Student: The target is TsaE, a tRNA threonylcarbamoyladenosine biosynthesis protein from Alphaproteobacteria.

Target sequence: MTGTTLACTLYSPAQTCDVARALAPRLGAGDVILVSGDVGAGKTHFARCLIQARLIAPEDVPSPTYTLVQTYPVPDGEVWHADLYRVTGPSEIIELGLTDAFDAAICLVEWPDRLGDLAPENALWLDLAMTDRPEMRRMTLRWRDPRWASRLEGLCDG

Starting binder: SREEARRLLLELIENQARRTKDVIRRRVERRARRGDGGGMSPEEARRLAERMFDFFYRRSRERLLEALDGDPEEVYLRLIAQ

Predicted structure:
């Protein structure tokens, strides 16, 4: 099993959303995306766009800053959206059911360094980095599980 | 208004919390039925998960209310428009 990477430049928040919308229908139960980046890098915007692309009817997708975990029923299961910035230890992650969800749902996890050894080996790591141009982002994807090659085919080809 | 924004944000977050708790409960109960619940019955596992979620959410709700007392428009922008 060989890890690989993919990188592309997002010139606007609209392009961040376009990527999220393109990826959304390719995901299924057991797919975990670990979204890293500094405050303001667009992590929640990416996740919101992805979730909204899976919803049957539009609804607000607030940041899970206060709930830590929010779930969204979608036609073929559910999406878990988590923000681990305020997590104090791994027991909270387990008690909120997030580790069980990794095998059974689509999971979008912000601030994933808080997972430590709980991070699934089959996850997609997605980093959003700010640049010296304020609306521009550098998106870097890395993975070890070969499932992601087909999920990501053509994603950064514009 | 300020009072209306406060109420709508609390309603939104409360609805999200209820939905999340229901999902957690069902998954924990299903896991216990398969024998993965660490020796607890499905009912015991369900009740524990509900209590832990309620305890965590109650503390988190206190921080939300504190932020809303300061500037509910800023809270709205951070949670919804970010």
């Amino acid at each position: 099993m060989t890890g690989t990477t993919l990188a592309c430049t997002l010139y606007s928040p609209a392009q961040t959303c376009d990527v999220a919308r393109a990826l959304a229908p390719r995901l299924g139960a057991g797919d975990v995306i670990l979204v890293s980046g500094d405050v303001g890098a667009g992590k929640t915007h990416f996740a919101r766009c992805l979730i909204q692309a899976r919803l049957i009817a539009p609804e607000d997708v607030p940041s899970p800053t206060y709930t830590l975990v929010q779930t969204y029923p979608v036609p073929d299961g559910e999406v878990w959206h988590a923000d681990l910035y305020r997590v104090t230890g791994p027991s909270e992650i387990i008690e909120l059911g997030l580790t069980d969800a990794f095998d059974a749902a689509i999971c979008l996890v912000e601030w994933p360094d808080r997972l430590g050894d709980l991070a699934p080996e089959n996850a997609l790591w997605l980093d959003l980095a700010m640049t010296d141009r304020p609306e521009m982002r550098r998106m870097t994807l890395r993975w070890r599980d070969p499932r992601w090659a087909s999920r990501l085919e053509g994603l950064c080809d514009g | 208004s300020r009072e209306e924004a406060r109420r709508l944000l609390l309603e939104l977050i409360e609805n999200q919390a209820r939905r999340t708790k229901d999902v957690i409960r069902r998954r924990v109960e299903r896991r216990a039925r398969r024998g993965d619940g660490g020796g607890m019955s499905p009912e015991e596992a369900r009740r524990l998960a509900e209590r832990m979620f309620d305890f965590f959410y109650r503390r988190s709700r206190e921080r939300l209310l504190e932020a809303l007392d300061g500037d509910p428009e800023e809270v709205y922008l951070r949670l919804i428009a970010q």

All structures here are predicted, and the binding outcomes are computed from them rather than measured.

The binder's Gln82 hydrogen-bonds through its backbone to target Arg48. Would Gln82→Ser be a gain or a loss?

Tutor: Neither, as modelled. Serine keeps that bond, which needs no particular side chain. The starting design remains the template, our best so far.

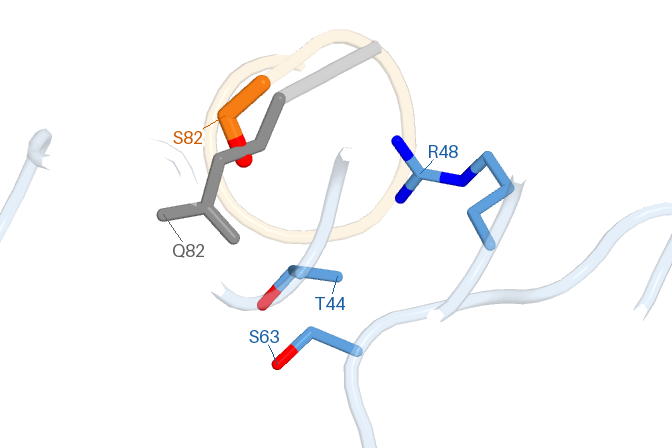
Gln82→Ser near target Thr44, Arg48 and Ser63, with the old side chain gray, the new one orange and target residues blue. Dashes in these pictures mark polar contacts in a single prediction; a bond that most other predictions lack is treated as absent in the text.

Student: Does Arg31→Met + Arg63→Tyr + Leu79→Phe + Gln82→Tyr strengthen or weaken binding? Arg31 pairs with target Asp100, Arg63 and Leu79 touch target Tyr66, and Leu79 and Gln82 bond to target Arg48.

Tutor: It is predicted to weaken it greatly. The mutant has no reliable placement on the target, so contacts cannot identify a culprit.

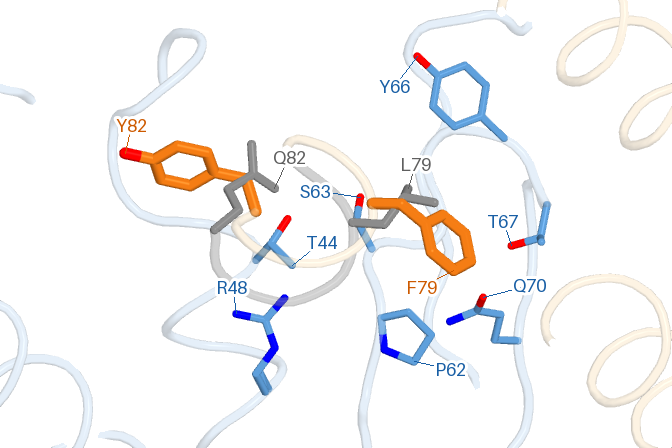
Leu79→Phe + Gln82→Tyr near target Arg48, Ser63 and Tyr66.

Student: Ile80 touches target Pro62 and bonds through its backbone to target Arg48. Is complex formation favoured by Ile80→Phe?

Tutor: Favoured, in the prediction, and this becomes the template. The bond goes, but the ring lies against target Asp60 and Pro62, probably covering that patch better.

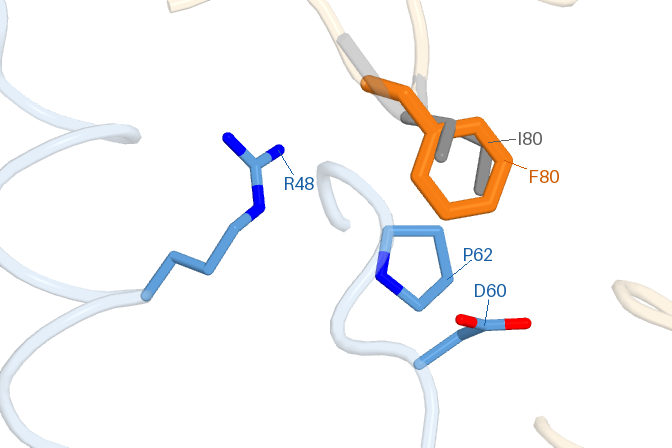
Ile80→Phe near target Arg48, Asp60 and Pro62.

Student: Gln82 now just grazes target Pro13, His45 and Arg48. Is Gln82→Phe a gain or a loss?

Tutor: Neither is predicted, so the template stays. The ring reaches target Pro13, Gly40 through Gly42, His45 and Arg137, but extra contact at the binder's tip apparently adds little.

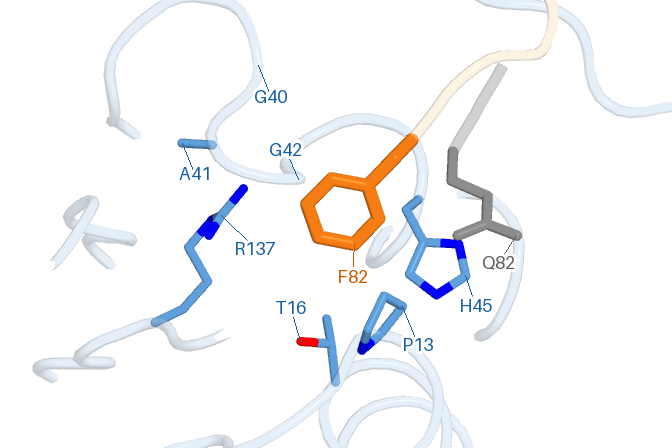
Gln82→Phe near target Pro13, His45 and Arg137.

Student: Does Ile13→Thr + Arg59→Gln + Arg63→Lys + Phe80→Asp strengthen binding? The first two skim target Pro62 and Glu92 respectively, Arg63 meets target Arg86, and Phe80 covers target Asp60 and Pro62.

Tutor: Predicted binding is far weaker, with no trustworthy arrangement of the complex. Replacing a ring with negative charge beside target Asp60 may hurt, though no swap is isolated.

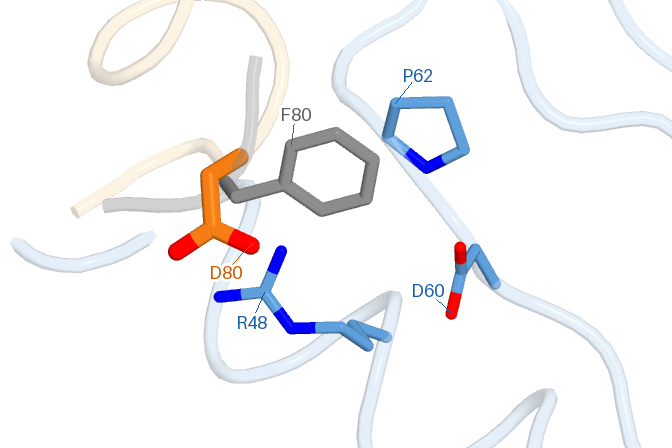
Phe80→Asp near target Arg48, Asp60 and Pro62.

Student: Gln16, in the first helix, rests against target Gln70 and Tyr72. Does Gln16→Asn favour the complex?

Tutor: It disfavours it in the model. Asparagine bonds to target Val69's backbone but leaves target Tyr72, while binder Thr20 trades its bonds to that strand's backbone for one to target Thr71's side chain. The shorter amide seems to disturb the fit.

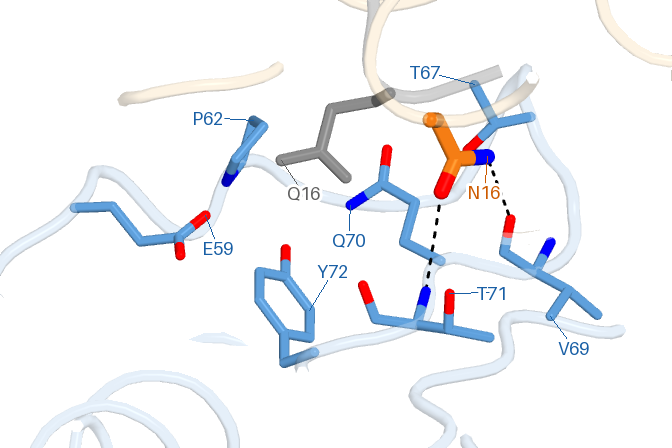
Gln16→Asn near target Val69, Gln70, Thr71 and Tyr72.

Student: Phe56, in the second helix, contacts target Thr67 and Leu68. Would Phe56→Tyr be a gain or a loss?

Tutor: A predicted gain, and the new template. The ring now sits against target Glu92, Glu95 and Leu96, hydrogen-bonding to Glu95. Its hydroxyl probably suits this acidic helix while the ring covers the leucine.

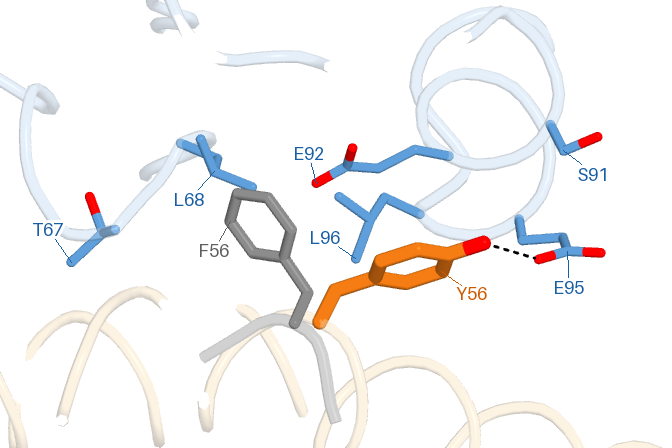
Phe56→Tyr near target Glu92, Glu95 and Leu96.

Student: Arg78, in the third helix, touches and hydrogen-bonds to target Tyr66. Does Arg78→Leu strengthen or weaken binding?

Tutor: It is predicted to weaken it sharply. Leucine touches target Thr65 and Tyr66 without the bond, and binder Leu79 loses target Pro62. A long polar side chain may fit this spot better.

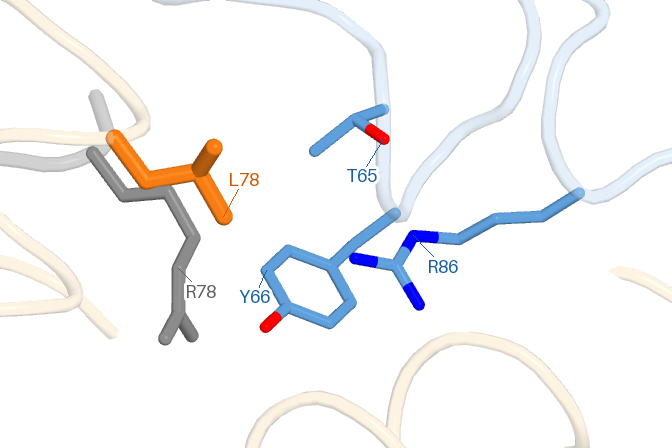
Arg78→Leu near target Thr65, Tyr66 and Arg86.

Student: Ser60 nestles against target Tyr66, bonding to its backbone. Is the complex favoured by Ser60→Leu?

Tutor: Strongly disfavoured, as computed. Leucine meets target Thr67 instead, and binder Phe53 loses target Leu96. Its bulk plausibly pushes the second helix away.

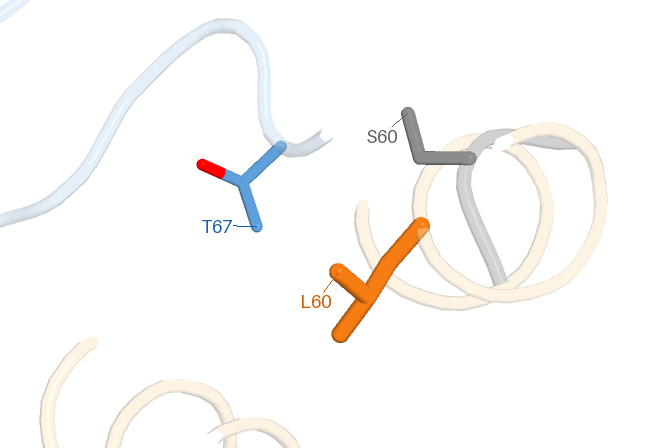
Ser60→Leu near target Thr67, with the old binder laid onto the new pose.

Student: Leu79 lies against target Pro62 and Tyr66, with backbone bonds to target Arg48 and Ser63. Is Leu79→Phe alone a gain or a loss?

Tutor: A large predicted loss. The packing partners and the Arg48 bond remain, but the Ser63 bond disappears. The ring may keep the two backbones apart.

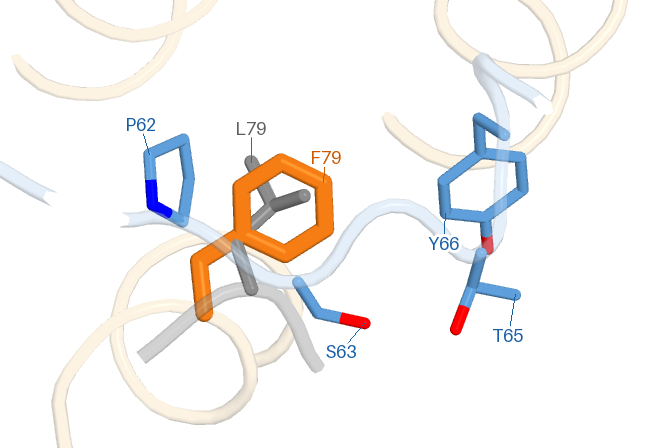
Leu79→Phe near target Pro62, Ser63 and Tyr66.

Student: Does Ile13→Met + Met52→Ile + Ser60→Ala + Ala81→Glu strengthen binding? Ile13 brushes target Tyr66 and Thr67, Met52 touches target Glu95, Ser60 bonds to target Tyr66, and Ala81 hardly reaches target Arg48.

Tutor: It is predicted to strengthen it, and all four enter the template. Met13 and Ala60 contact target Thr67, while Ile52 and Glu81 keep their predecessors' partners. Binder Gln16 gains a bond to target Asp60's backbone. No single swap earns the credit, but serine's bond appears dispensable, suggesting that smallness matters more at position 60.

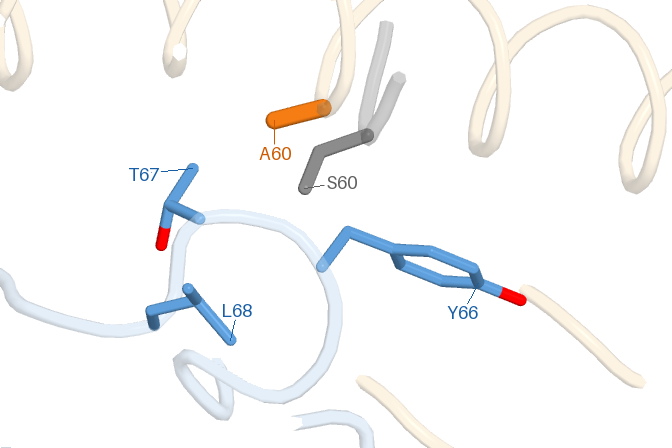
Ser60→Ala near target Tyr66, Thr67 and Leu68.

Student: Does Arg27→Phe + Arg31→His + Tyr56→Trp + Phe80→Arg favour the complex? Arg27 grazes target Trp80, Arg31 pairs with target Asp100, Tyr56 bonds to target Glu95, and Phe80 covers target Pro62.

Tutor: The prediction heavily disfavours it. Phe27 settles around target Trp80, and Trp56 bonds to the backbone of target Thr67 and Val69. However, the Asp100 salt bridge and Glu95 bond vanish, and Arg80 finds no lasting partner. Together, those losses probably outweigh the additions.

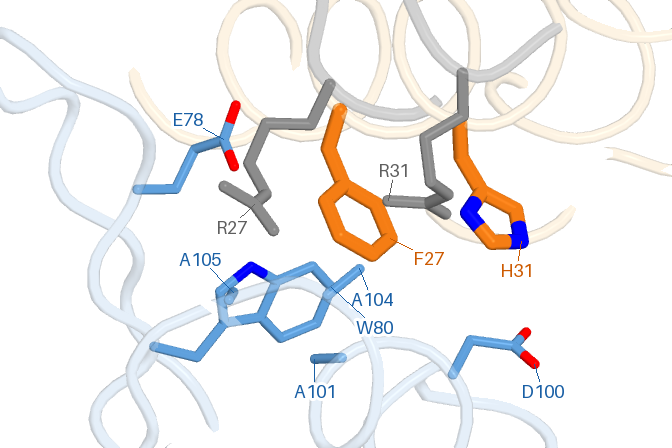
Arg27→Phe + Arg31→His near target Trp80, Asp100 and Ala104, with the old binder laid onto the new pose.

Student: Gln82 now shares a backbone hydrogen bond with target His45. Would Gln82→Gly be a gain or a loss?

Tutor: Neither, as predicted, so glutamine stays. Glycine only skims target Gly42 through His45, suggesting that bond contributes little.

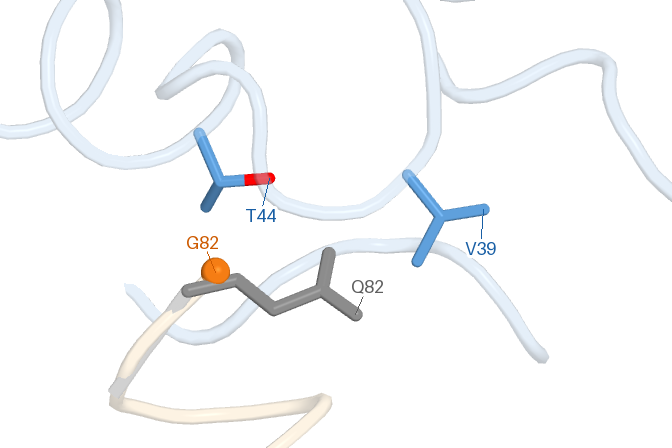
Gln82→Gly near target Val39 and Thr44.

Student: Does Gln16→Leu + Val23→Leu + Arg31→Lys + Ala60→Ile strengthen binding? Gln16 bonds to target Asp60 and Tyr72, Val23 touches target Thr71, Glu78 and Trp80, Arg31 pairs with target Asp100, and Ala60 meets target Thr67.

Tutor: Binding is expected to be much weaker, and the mutant's placement is uncertain. Losing the amide at 16 and crowding position 60 would fit earlier results, but neither is isolated here.

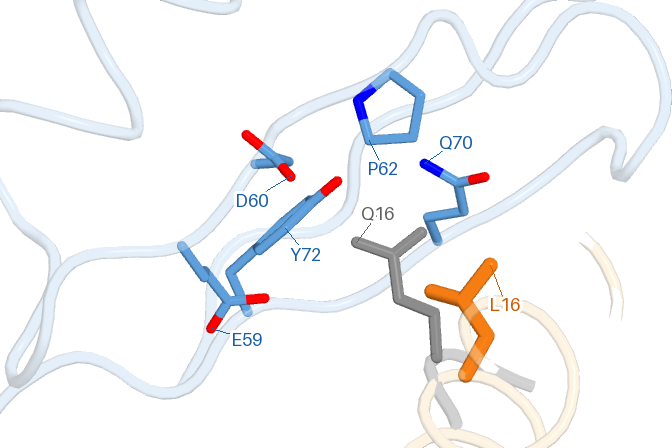
Gln16→Leu near target Asp60, Pro62 and Tyr72, with the mutant laid onto the earlier design's pose.

Student: Arg27 lightly touches target Glu78, Trp80, Asp100 and Ala104. Is complex formation favoured by Arg27→Leu?

Tutor: Predicted formation is about the same, so the template stays. Leucine rests on target Trp80, Asp100 and Ala101, and the contacts don't explain why that brings no benefit.

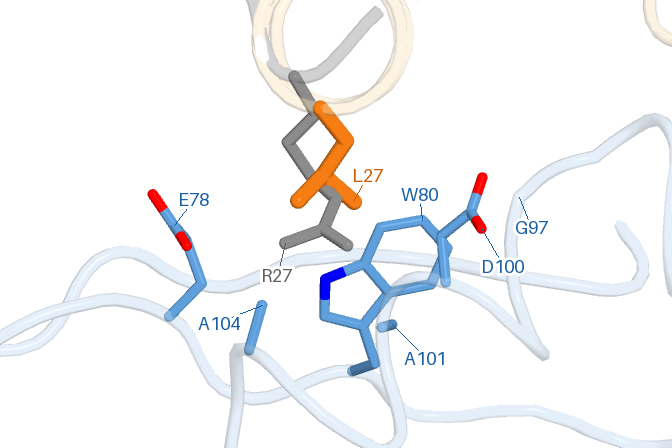
Arg27→Leu near target Trp80, Asp100 and Ala101.

Student: Is Arg19→Trp + Ile24→Val + Tyr56→Phe + Gln82→Arg a gain or a loss? Arg19 pairs with target Glu59, Ile24 touches target Trp80, Tyr56 bonds to target Glu95, and Gln82 to target His45.

Tutor: A large loss in predicted binding. Trp19 holds target Thr71 and Pro73, and Val24 keeps target Trp80, but the Glu59 salt bridge and the Glu95 and His45 bonds go. Removing the helpful hydroxyl at 56 likely contributes, though the swaps cannot be separated.

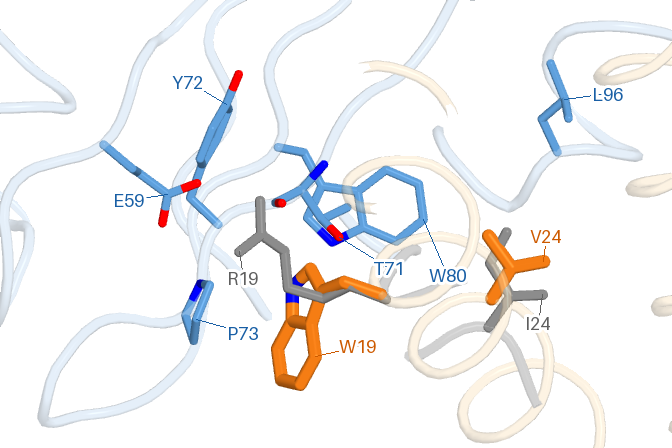
Arg19→Trp + Ile24→Val near target Glu59, Thr71, Pro73 and Trp80.

Student: Which design is best overall?

Tutor: The template carrying Ile13→Met + Met52→Ile + Phe56→Tyr + Ser60→Ala + Ile80→Phe + Ala81→Glu. Its predicted binding is far better than the start's, with a confidently modelled interface.

Final binder: SREEARRLLLELMENQARRTKDVIRRRVERRARRGDGGGMSPEEARRLAERIFDFYYRRARERLLEALDGDPEEVYLRLFEQ

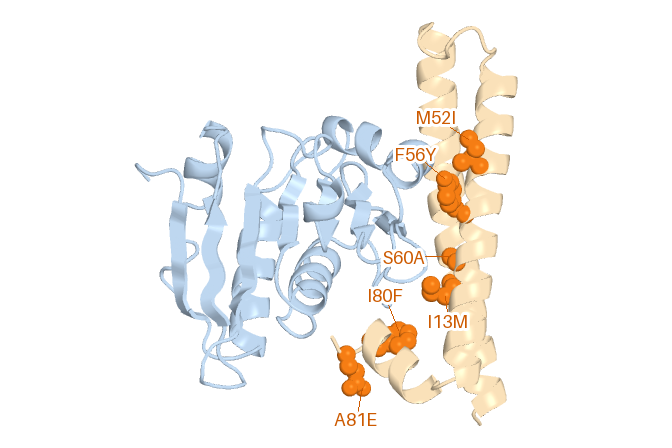
The final complex, with the target pale blue, the binder pale orange and side chains that differ from the start as orange spheres.

Student: What does this target want from a binder?

Tutor: The predictions favour phenylalanine at 80 against target Pro62, and tyrosine at 56 bonding to target Glu95 beside Leu96. Around the target's Tyr66 loop, they favour a small residue at 60, arginine over leucine at 78, and leucine at 79 with its backbone paired to target Ser63.

On the first helix, they prefer glutamine's reach at 16. Binder Thr20 bonds to target Thr71, Val23 and Ile24 cover target Trp80, and Arg19 and Arg31 pair with target Glu59 and Asp100, although none of these five is tested alone.

They argue against bulk at 60 or 79 and, less certainly, charge at 80. Extra packing at 27 or 82 brings no predicted benefit.